Lecture Notes: Designing a Minibinder against a BppU N-Terminal Domain-Containing Protein

The target is a BppU N-terminal domain-containing protein, and the sequence shown may be only one domain of it.

Target sequence: MATKANLVIDQGTTFSTDLALTDENGDAINLSGYTANSQIRKWYTSTNAAASFTSLINVSSGVISLTLSANQTSNLSSGRYVYDVEIDNGTTISRIVEGIVTVTPQVTR

Starting binder sequence, the first incumbent: DHILSFIMIMIYKDENGNRRLEALEIDLYRRGNIYYMDIENDDIEGLLTYDMNTGEISFQPYRDVPERFVRALKKRFKFYIKMMEESQ

Backbone model:
Amino acid sequence: MATKANLVIDQGTTFSTDLALTDENGDAINLSGYTANSQIRKWYTSTNAAASFTSLINVSSGVISLTLSANQTSNLSSGRYVYDVEIDNGTTISRIVEGIVTVTPQVTR
Amino acid sequence: DHILSFIMIMIYKDENGNRRLEALEIDLYRRGNIYYMDIENDDIEGLLTYDMNTGEISFQPYRDVPERFVRALKKRFKFYIKMMEESQ
């Protein structure tokens, strides 16, 4: 079951954000054996992803880092997109986050 | 000085035993030896501080927040700050 978090990306800049997964006791979620995937699309039904995050898991901290290079963000037209984040332990795929991505327009090119 | 923004995903069981996820949007600041986290979510908003000299953590909610969430936030916050400083 996913929760909602919105992102703002400045076009043409390097973007990075962390998802710190936390249990009800305040401990990091054990992400050993997990992979993460996350894509940005103009619409839920769009045939092509507008960009794919590089998704890295730090198991010791329970953190998923999502990054886009400046080249990737410069290739995103300004406007609104949808995204989600999925984690996969080899048997179960869970969507943990979904939301809106707003890409702000670049001036310097 | 603003350091970074990140998202804390709280995973818990609700009163019916169903798994829930809550995204807390966090802006992290530092002033001297004190870290501040400004926490914003539809259900949880507040200011969390960590004094690096004393190890003291406090949370000032902007509205009522269940005590279990306050304890979990304080614990995760301290852990995250420690990890950030160790990666410098």
């Amino acid at each position: 079951m996913a929760t909602k978090a919105n992102l703002v990306i400045d076009q043409g800049t390097t973007f990075s954000t962390d998802l710190a997964l936390t249990d009800e006791n305040g401990d990091a979620i054990n992400l050993s054996g997990y992979t993460a995937n996350s894509q940005i699309r103009k619409w839920y039904t769009s045939t092509n992803a507008a960009a794919s995050f590089t998704s890295l898991i730090n198991v010791s901290s329970g953190v998923i880092s999502l990054t886009l290079s400046a080249n990737q963000t410069s290739n995103l037209s300004s406007g609104r997109y949808v995204y989600d984040v999925e984690i996969d332990n080899g048997t179960t795929i869970s969507r943990i986050v979904e939301g809106i991505v707003t890409v702000t327009p670049q001036v310097t090119r | 000085d603003h350091i970074l923004s990140f998202i804390m995903i709280m995973i818990y069981k609700d009163e019916n035993g169903n798994r829930r996820l809550e995204a807390l949007e966090i802006d992290l600041y530092r002033r001297g030896n004190i870290y501040y986290m400004d926490i914003e979510n539809d259900d949880i908003e507040g200011l969390l501080t960590y004094d690096m000299n004393t190890g003291e953590i406090s949370f000032q909610p902007y509205r009522d927040v269940p005590e279990r969430f306050v304890r979990a936030l304080k614990k995760r916050f301290k852990f995250y700050i420690k990890m950030m400083e160790e990666s410098q």

Every structure and every binding effect in these notes is computed, not measured.

The first step makes one mutation, p.Arg76Tyr, on the binder's helix 1. Binder with p.Arg76Tyr — predicted to be a comparable hit to the incumbent, so the starting design stays in place. In the incumbent, the Arg76 side chain hydrogen-bonds to the target's Thr22 and to the backbone of its Leu21, Ser61 and Gly62, and also lies against Thr22, Gly26 and Ala28. Tyr76 gives up those hydrogen bonds and rests on the target's Ala20 and Thr22 instead. A likely reading is that the contact made by the aromatic ring roughly offsets the polar contacts that disappear.

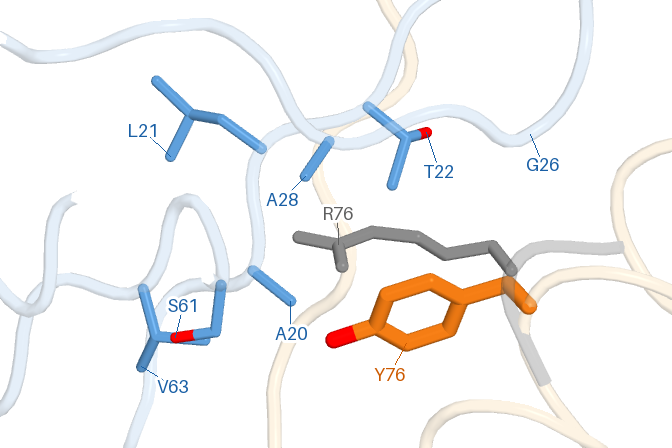
Close-up of p.Arg76Tyr, with the old side chain in gray, the new one in orange and target residues, including Ala20, Thr22 and Ser61, in blue. Throughout, dashed lines are the polar contacts of just the one model drawn; the text follows the consensus of the predictions, so the two can differ.

The next step combines two mutations, p.Ile9Ser on the binder's strand 1 and p.Arg76Ala on its helix 1. Note re p.Ile9Ser with p.Arg76Ala: the pair is predicted to weaken affinity for the target, and the incumbent is unchanged. At position 9, the strand keeps its backbone pairing with the target's Ala20 and Thr22, but serine no longer reaches the target's Leu21 and Val97, which isoleucine covers. At position 76, alanine still touches Thr22 and Gly26 but has no means of making arginine's side-chain hydrogen bonds. The loss of a greasy side chain over greasy target residues probably hurts, though the two changes come together and their shares cannot be separated.

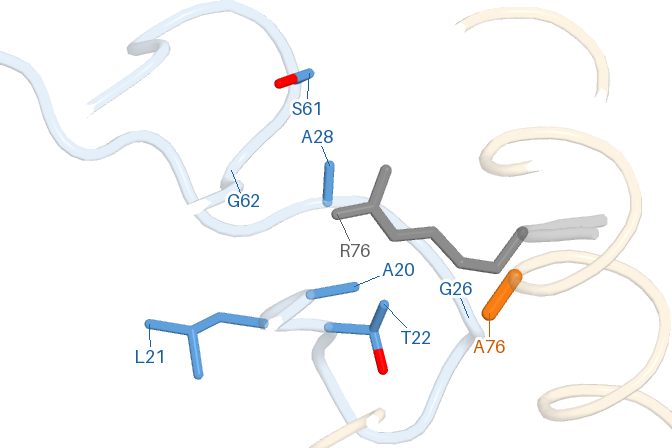
Close-up of p.Arg76Ala, with target residues including Leu21, Thr22, Gly26 and Ser61.

The following step also has two mutations, p.Ala23Arg on the binder's strand 2 and p.Met83Asp on its helix 1. Incorporating p.Ala23Arg and p.Met83Asp is predicted to reduce affinity, and neither is kept. Ala23 sits beside the target's Thr3, touching it and hydrogen-bonding to it through the binder's own backbone. Arg23 still touches Thr3 and its side chain bonds to the backbone of the target's Lys4, but the backbone bond to Thr3 is gone. Met83 rests on the target's Ser61, whereas Asp83 has no lasting contact. Arginine is far larger than alanine, so it may disturb the close fit of this strand. The pair does not reveal which mutation costs more.

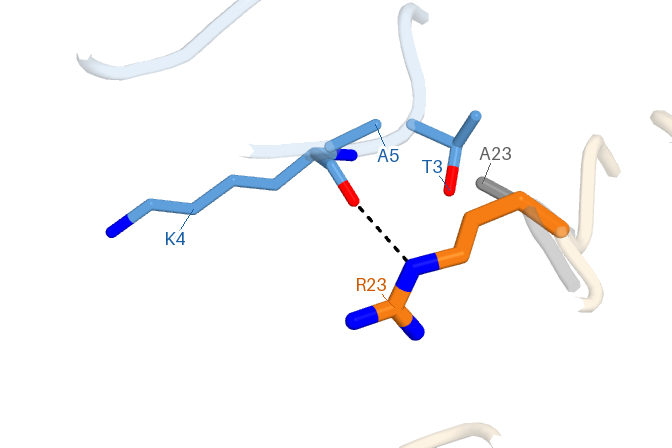
Close-up of p.Ala23Arg, with the target's Thr3, Lys4 and Ala5.

Now p.Met10Ile on the binder's strand 1 is combined with p.Phe79Lys on its helix 1. Binder with p.Met10Ile and p.Phe79Lys — predicted to be a stronger hit than the incumbent, and it becomes the new incumbent. The contacts do not account for this. Residue 10 touches the target's Thr22 both before and after. Phe79 lies against the target's Ser61, while Lys79 only grazes Ala28, and elsewhere the binder's Ile9 loses its contact with Val97. One possibility is that isoleucine, branched close to the backbone, suits a strand better than flexible methionine. At this point the credit still belongs to the pair.

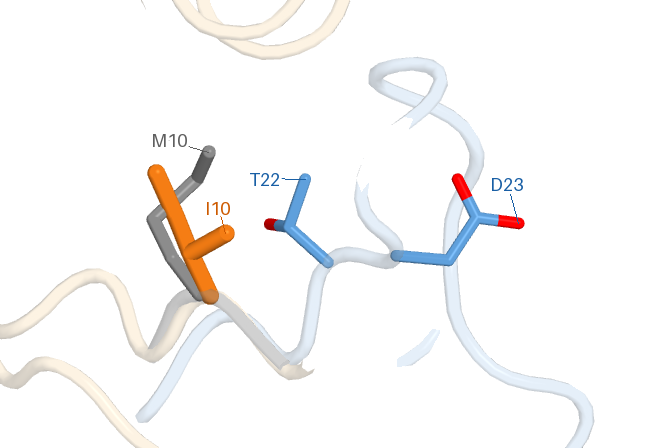
Close-up of p.Met10Ile, with the target's Thr22 and Asp23.

With Ile10 and Lys79 carried forward, the next mutation is p.Met8His, also on the binder's strand 1. Note re p.Met8His: predicted to improve affinity for the target, so histidine joins the incumbent. Met8 has only marginal contact with the target's Ala20 and Thr22. His8 lies firmly against Thr22 and forms a hydrogen bond with it. There are losses elsewhere, including a backbone pairing between the binder's Ile11 and the target's Glu24, but the binder's Ile10 and Ala72 now both touch Glu24. The simplest inference is that a polar ring suits threonine, which has a hydroxyl group to bond with, better than methionine does.

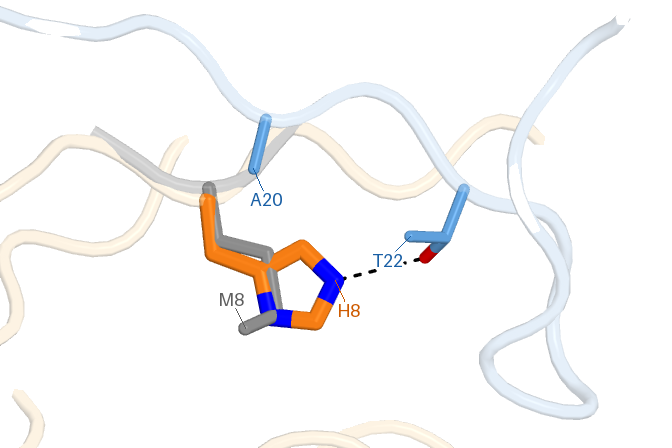
Close-up of p.Met8His, with the target's Ala20 and Thr22.

The next mutation, p.Ile10Met, returns to strand 1 and restores the starting residue at position 10, this time on its own. Incorporating p.Ile10Met is predicted to reduce affinity by a wide margin, and Ile10 stays. Both side chains touch the target's Glu24, so the contact at this position looks the same. The one recorded difference is elsewhere: the binder's Ala72 no longer touches Glu24. As before, isoleucine's stiffer, branched shape may be what the strand prefers. Because this mutation stands alone, it is good evidence that Ile10 matters in the incumbent, which the earlier pair could not show.

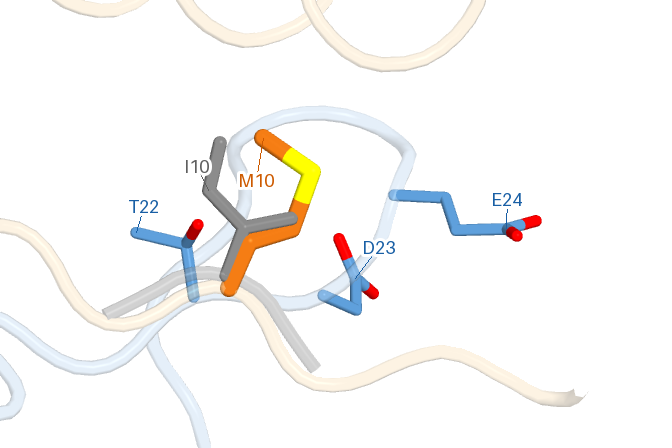
Close-up of p.Ile10Met, with the target's Thr22, Asp23 and Glu24.

Attention shifts to the binder's strand 2, with p.Glu22Leu. Binder with p.Glu22Leu — predicted to be a comparable hit to the incumbent, which stands. Glu22 only grazes the target's Thr3, and Leu22 does the same. A charged residue has become a greasy one, yet neither has a real partner here, which probably explains why the exchange matters so little. The binder's Arg76 picks up a contact with the target's Thr22, with no visible benefit to the prediction.

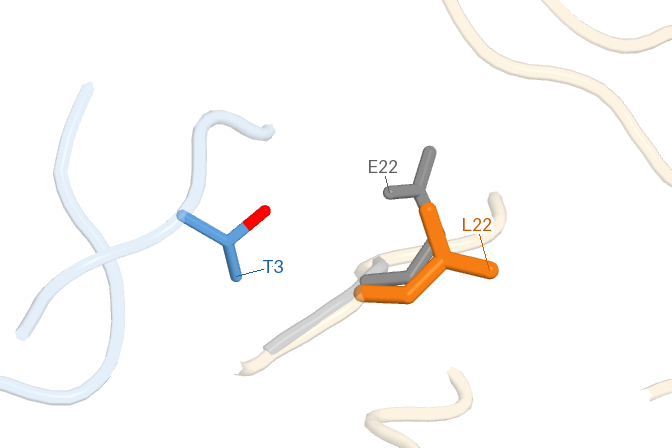
Close-up of p.Glu22Leu, with the target's Thr3.

Next comes p.Tyr12Asn, at a strand 1 position that faces the target's Glu24. Note re p.Tyr12Asn: predicted to weaken affinity for the target severely, so tyrosine remains. Both residues are listed as touching Glu24, so the contact record alone does not show the damage. The side chains are very different, however. Tyrosine has a large aromatic ring, and asparagine is small and polar, so the loss of bulk and ring surface is a reasonable suspect. The lesson is that two side chains can touch the same target residue and still not be interchangeable.

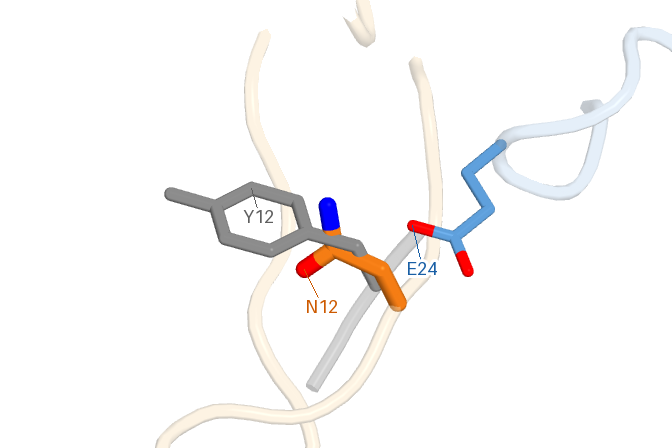
Close-up of p.Tyr12Asn, with the target's Glu24.

The next mutation is p.Arg71His, on the binder's helix 1. Incorporating p.Arg71His is predicted to reduce affinity, and Arg71 is retained. Arg71 lies against the target's Asn25 and hydrogen-bonds to it. His71 still lies against Asn25, but the hydrogen bond is lost. Histidine is shorter than arginine, so it may simply not reach far enough to keep both interactions.

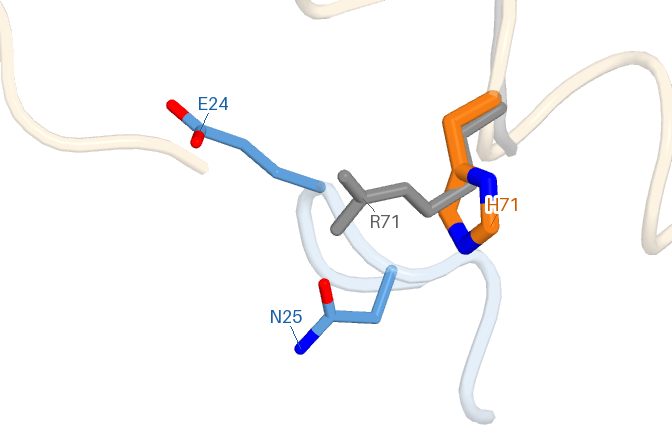
Close-up of p.Arg71His, with the target's Glu24 and Asn25.

Two positions already visited now change together, through p.Ile10Ser on strand 1 and p.Arg71Tyr on helix 1. Binder with p.Ile10Ser and p.Arg71Tyr — predicted to be a far weaker hit than the incumbent, and both are dropped. Ser10 only brushes the target's Thr22, Asp23 and Glu24, where Ile10 has a firm contact with Glu24. Tyr71 only brushes Asn25 and lacks arginine's hydrogen bond. The binder's Tyr12 and Ala72 also come away from Glu24, while Ile11 regains its backbone pairing with that residue and Ile9 its contact with Val97. Serine is small and polar and probably cannot fill isoleucine's place, but the pair leaves the blame shared.

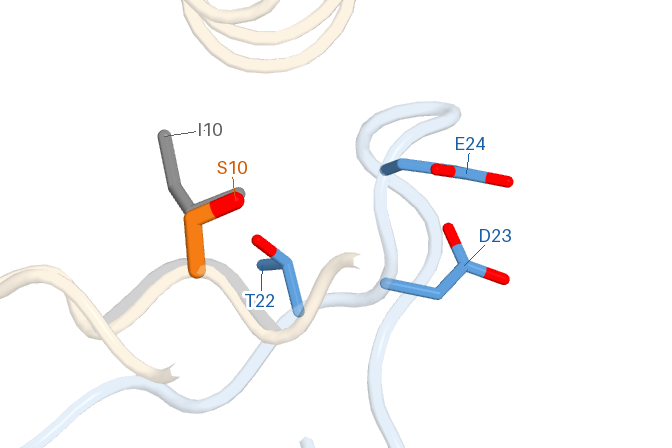
Close-up of p.Ile10Ser, with the target's Thr22, Asp23 and Glu24.

Another pair follows: p.Ile10Leu on strand 1 and p.Ala72Glu on helix 1. Note re p.Ile10Leu with p.Ala72Glu: predicted to weaken affinity for the target by a large margin, so the incumbent holds. In the incumbent, Ile10 touches the target's Glu24, and Ala72 both touches Glu24 and pairs with it backbone to backbone. For the double mutant, the model does not settle on a reliable arrangement, so its new contacts cannot be read. A plausible cause is that Glu72 brings a negative charge up to the target's own negative Glu24. Leucine may contribute too, and this step cannot tell the two apart.

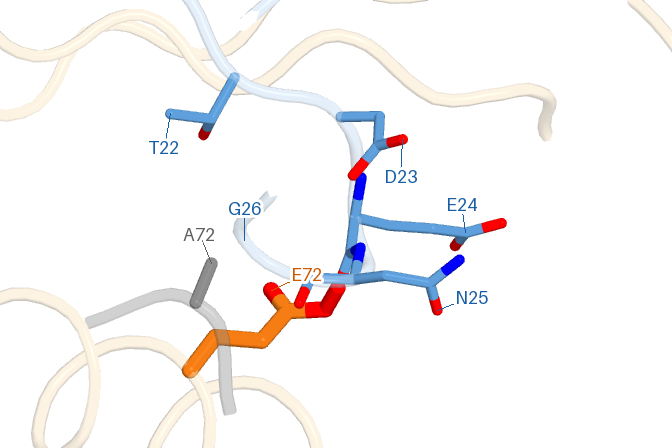
Close-up of p.Ala72Glu, with target residues including Asp23, Glu24 and Asn25.

Position 76 on helix 1 comes up again, with p.Arg76Thr. Incorporating p.Arg76Thr is predicted to boost affinity, and threonine is carried forward. The surroundings have changed since the starting design. In the current incumbent, Arg76 only grazes the target's Ala20, Thr22 and Ser61, having lost the hydrogen bonds it once made. Thr76 only grazes Thr22. No new contact explains the gain. At most, one can infer that a long, charged side chain with so little to hold is no great loss, and that a short polar one is enough.

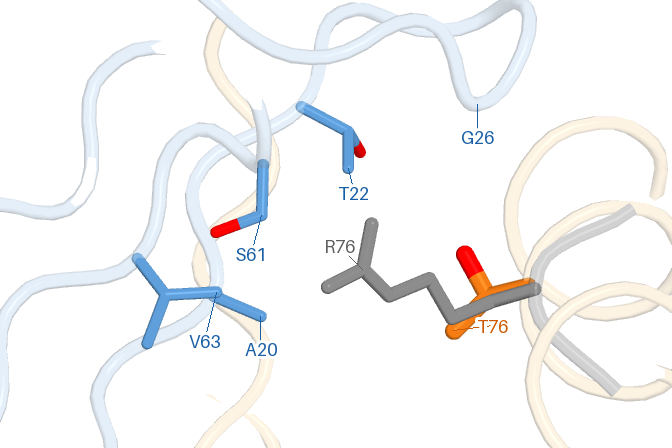
Close-up of p.Arg76Thr, with target residues including Ala20, Thr22 and Ser61.

Thr76 is now part of the incumbent, and the next mutation is p.Ile11Phe on strand 1. Binder with p.Ile11Phe — predicted to be a comparable hit to the incumbent, which is kept. Ile11 touches the target's Ile29 and pairs through its backbone with Thr22. Phe11 keeps both, adds contact with Leu21 and adds backbone pairing with Glu24. On the other side of the account, the binder's Leu21 loses its backbone hydrogen bond to the target's Thr3. The larger aromatic ring gains greasy contact, and the loss on strand 2 may cancel that gain.

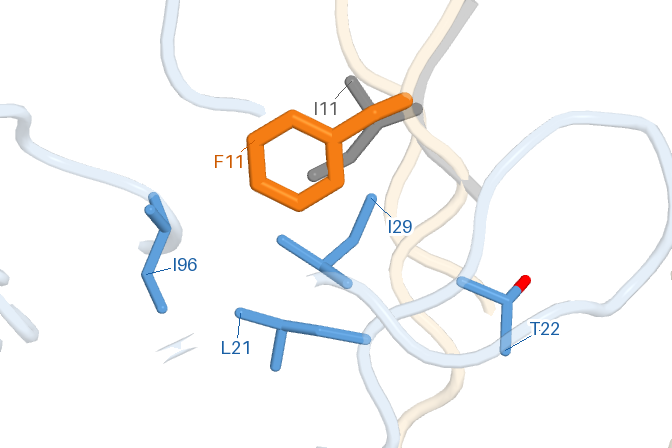
Close-up of p.Ile11Phe, with the target's Leu21, Thr22, Ile29 and Ile96.

On strand 2, the next mutation is p.Glu25Asn. Note re p.Glu25Asn: predicted to leave affinity for the target as it is, so Glu25 stays. Glu25 barely meets the target's Asn6, while the side chain of Asn25 hydrogen-bonds to the backbone of Asn6. On paper that is an improvement, yet the prediction does not move. Perhaps a single polar contact at this spot is worth little.

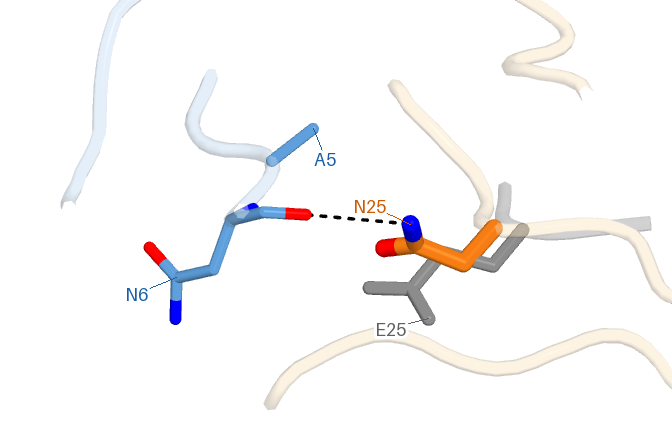
Close-up of p.Glu25Asn, with the target's Ala5 and Asn6.

The same mutation returns with a partner, as p.Glu25Asn on strand 2 is joined by p.Arg71Lys on helix 1. Incorporating p.Glu25Asn and p.Arg71Lys is not predicted to alter affinity, and the incumbent stays. This time Asn25 merely skims the target's Ala5 and Asn6, without the hydrogen bond seen a step earlier, so that bond does not look dependable. Lys71 does what Arg71 does, touching the target's Asn25 and hydrogen-bonding to it. Lysine, like arginine, is long and positively charged, which fits the even result.

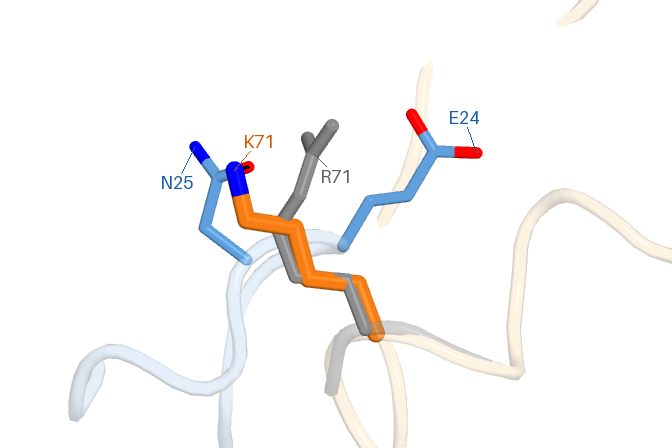
Close-up of p.Arg71Lys, made alongside p.Glu25Asn, with the target's Glu24 and Asn25.

The next mutation, p.Asp38Glu, lies on the binder's strand 3, away from the interface. Binder with p.Asp38Glu — predicted to be a weaker hit than the incumbent, so Asp38 remains. Neither residue has a lasting contact with the target. The only recorded change is indirect: the binder's Arg68 no longer lies against the target's Glu24. Both side chains are negatively charged and differ only modestly in length, so the contacts offer no firm explanation.

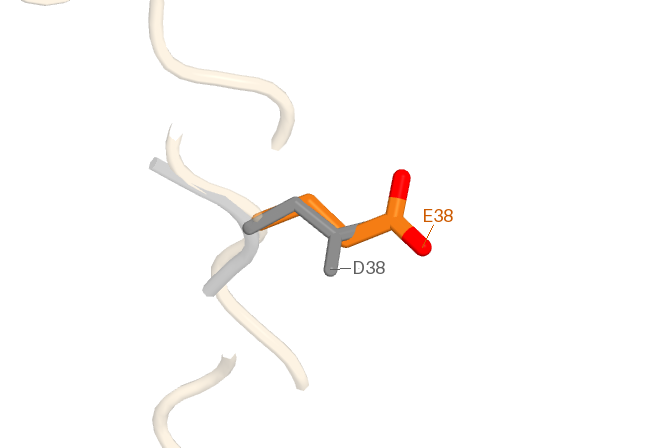
Close-up of p.Asp38Glu, with no target residue near enough to be drawn.

Now p.Arg71Lys is made alone on helix 1. Note re p.Arg71Lys: predicted to leave affinity for the target unchanged, and arginine is kept. Lys71 again touches the target's Asn25 and hydrogen-bonds to it, as Arg71 does. Read beside p.Arg71His, this suggests that a long, positively charged side chain is what counts here, whichever of the two supplies it.

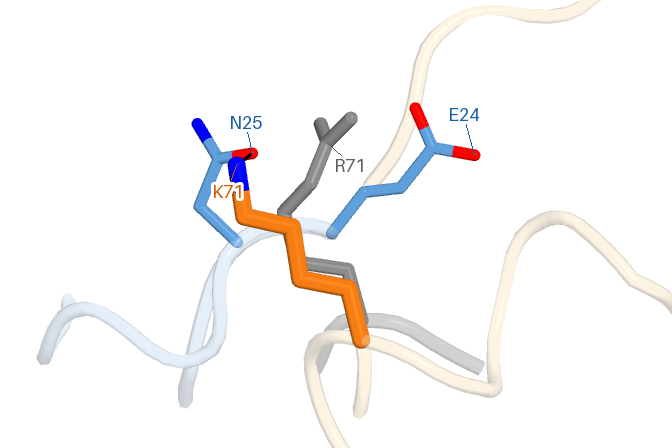
Close-up of p.Arg71Lys, made alone, with the target's Glu24 and Asn25.

Further along helix 1, the next mutation is p.Tyr80Thr. Incorporating p.Tyr80Thr is not predicted to alter affinity, and Tyr80 stays. In the starting design, Tyr80 hydrogen-bonds to the target's Asp18, but in the current incumbent it only grazes Ala20. Thr80 has no lasting contact at all. With so little contact to lose, a smaller side chain probably costs nothing.

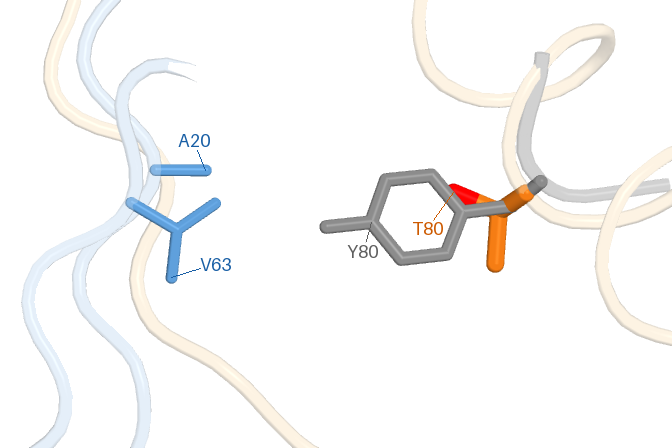
Close-up of p.Tyr80Thr, with the target's Ala20 and Val63.

Strand 1 is revisited with p.Ile10Val. Binder with p.Ile10Val — predicted to be a weaker hit than the incumbent, so Ile10 is retained. Val10 still touches the target's Glu24. Elsewhere, the binder's Ile9 gains contact with Val97, while Arg68 loses its contact with Glu24. Valine is branched like isoleucine but smaller, so the missing bulk may be what costs affinity. Branching alone, it seems, is not enough.

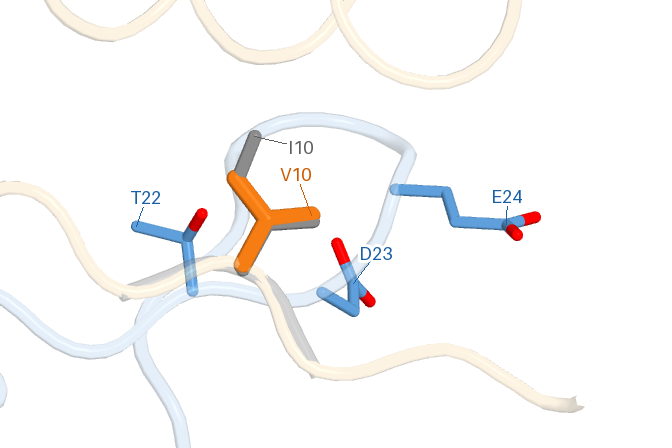
Close-up of p.Ile10Val, with the target's Thr22, Asp23 and Glu24.

The incumbent left standing is the overall best design. It differs from the starting design by p.Met8His, p.Met10Ile, p.Arg76Thr and p.Phe79Lys, and it is predicted to bind far more strongly, with a confidently modelled interface.

Final binder sequence: DHILSFIHIIIYKDENGNRRLEALEIDLYRRGNIYYMDIENDDIEGLLTYDMNTGEISFQPYRDVPERFVRALKKTFKKYIKMMEESQ

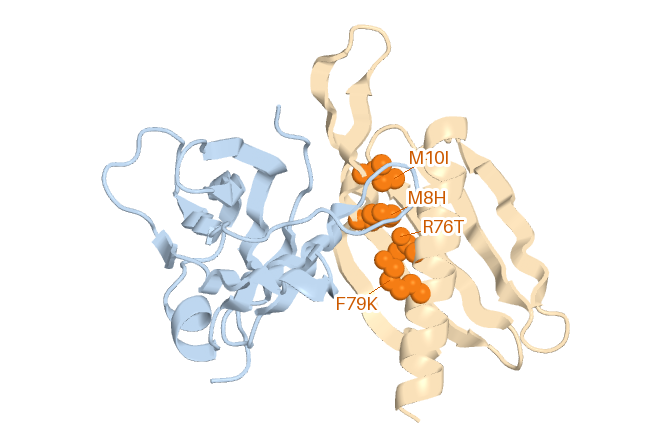
The whole final complex, with the target in pale blue, the binder in pale orange and the side chains that differ from the start as orange spheres.

What does this target want from a binder? The predictions favor a strand that pairs with the target's own strand around Asp18 to Thr22. The binder's strand 1 does this through the backbones of Ile7, Ile9 and Ile11, while Phe6 and those isoleucines set greasy side chains against the target. Position 11 tolerates phenylalanine as well as isoleucine. Serine at position 9 is best avoided, though it was tried only together with a change at position 76.

Between these residues, position 8 favors histidine, which can bond to the target's Thr22. Position 10 favors isoleucine specifically: methionine and valine are each predicted to be worse on their own, and serine and leucine do badly in pairs. Position 12 favors tyrosine against the target's Glu24, and asparagine is a poor substitute.

On helix 1, position 71 wants a long, positively charged side chain that can bond to the target's Asn25. Arginine and lysine serve equally, and histidine falls short. The binder's Arg68 and Lys75 form salt bridges with the target's Glu24 and Asp27, so positive charge looks well placed there, although neither residue was varied. Position 72 sits close against Glu24, where a small residue fits and a negative charge is a likely risk, with the caution that glutamate was tested only beside leucine at position 10. Position 76 favors threonine, for reasons the contacts do not reveal, and lysine at position 79 was never tested apart from Ile10.

On strand 2, Leu21 and Ala23 hold the target's Thr3 through backbone hydrogen bonds. A bulky arginine at position 23 is unpromising, though it too was tried only in a pair. Positions 22, 25 and 80 barely touch the target and look forgiving of the changes tried. Position 38 is a reminder that a residue can lie outside the interface and still matter to the prediction.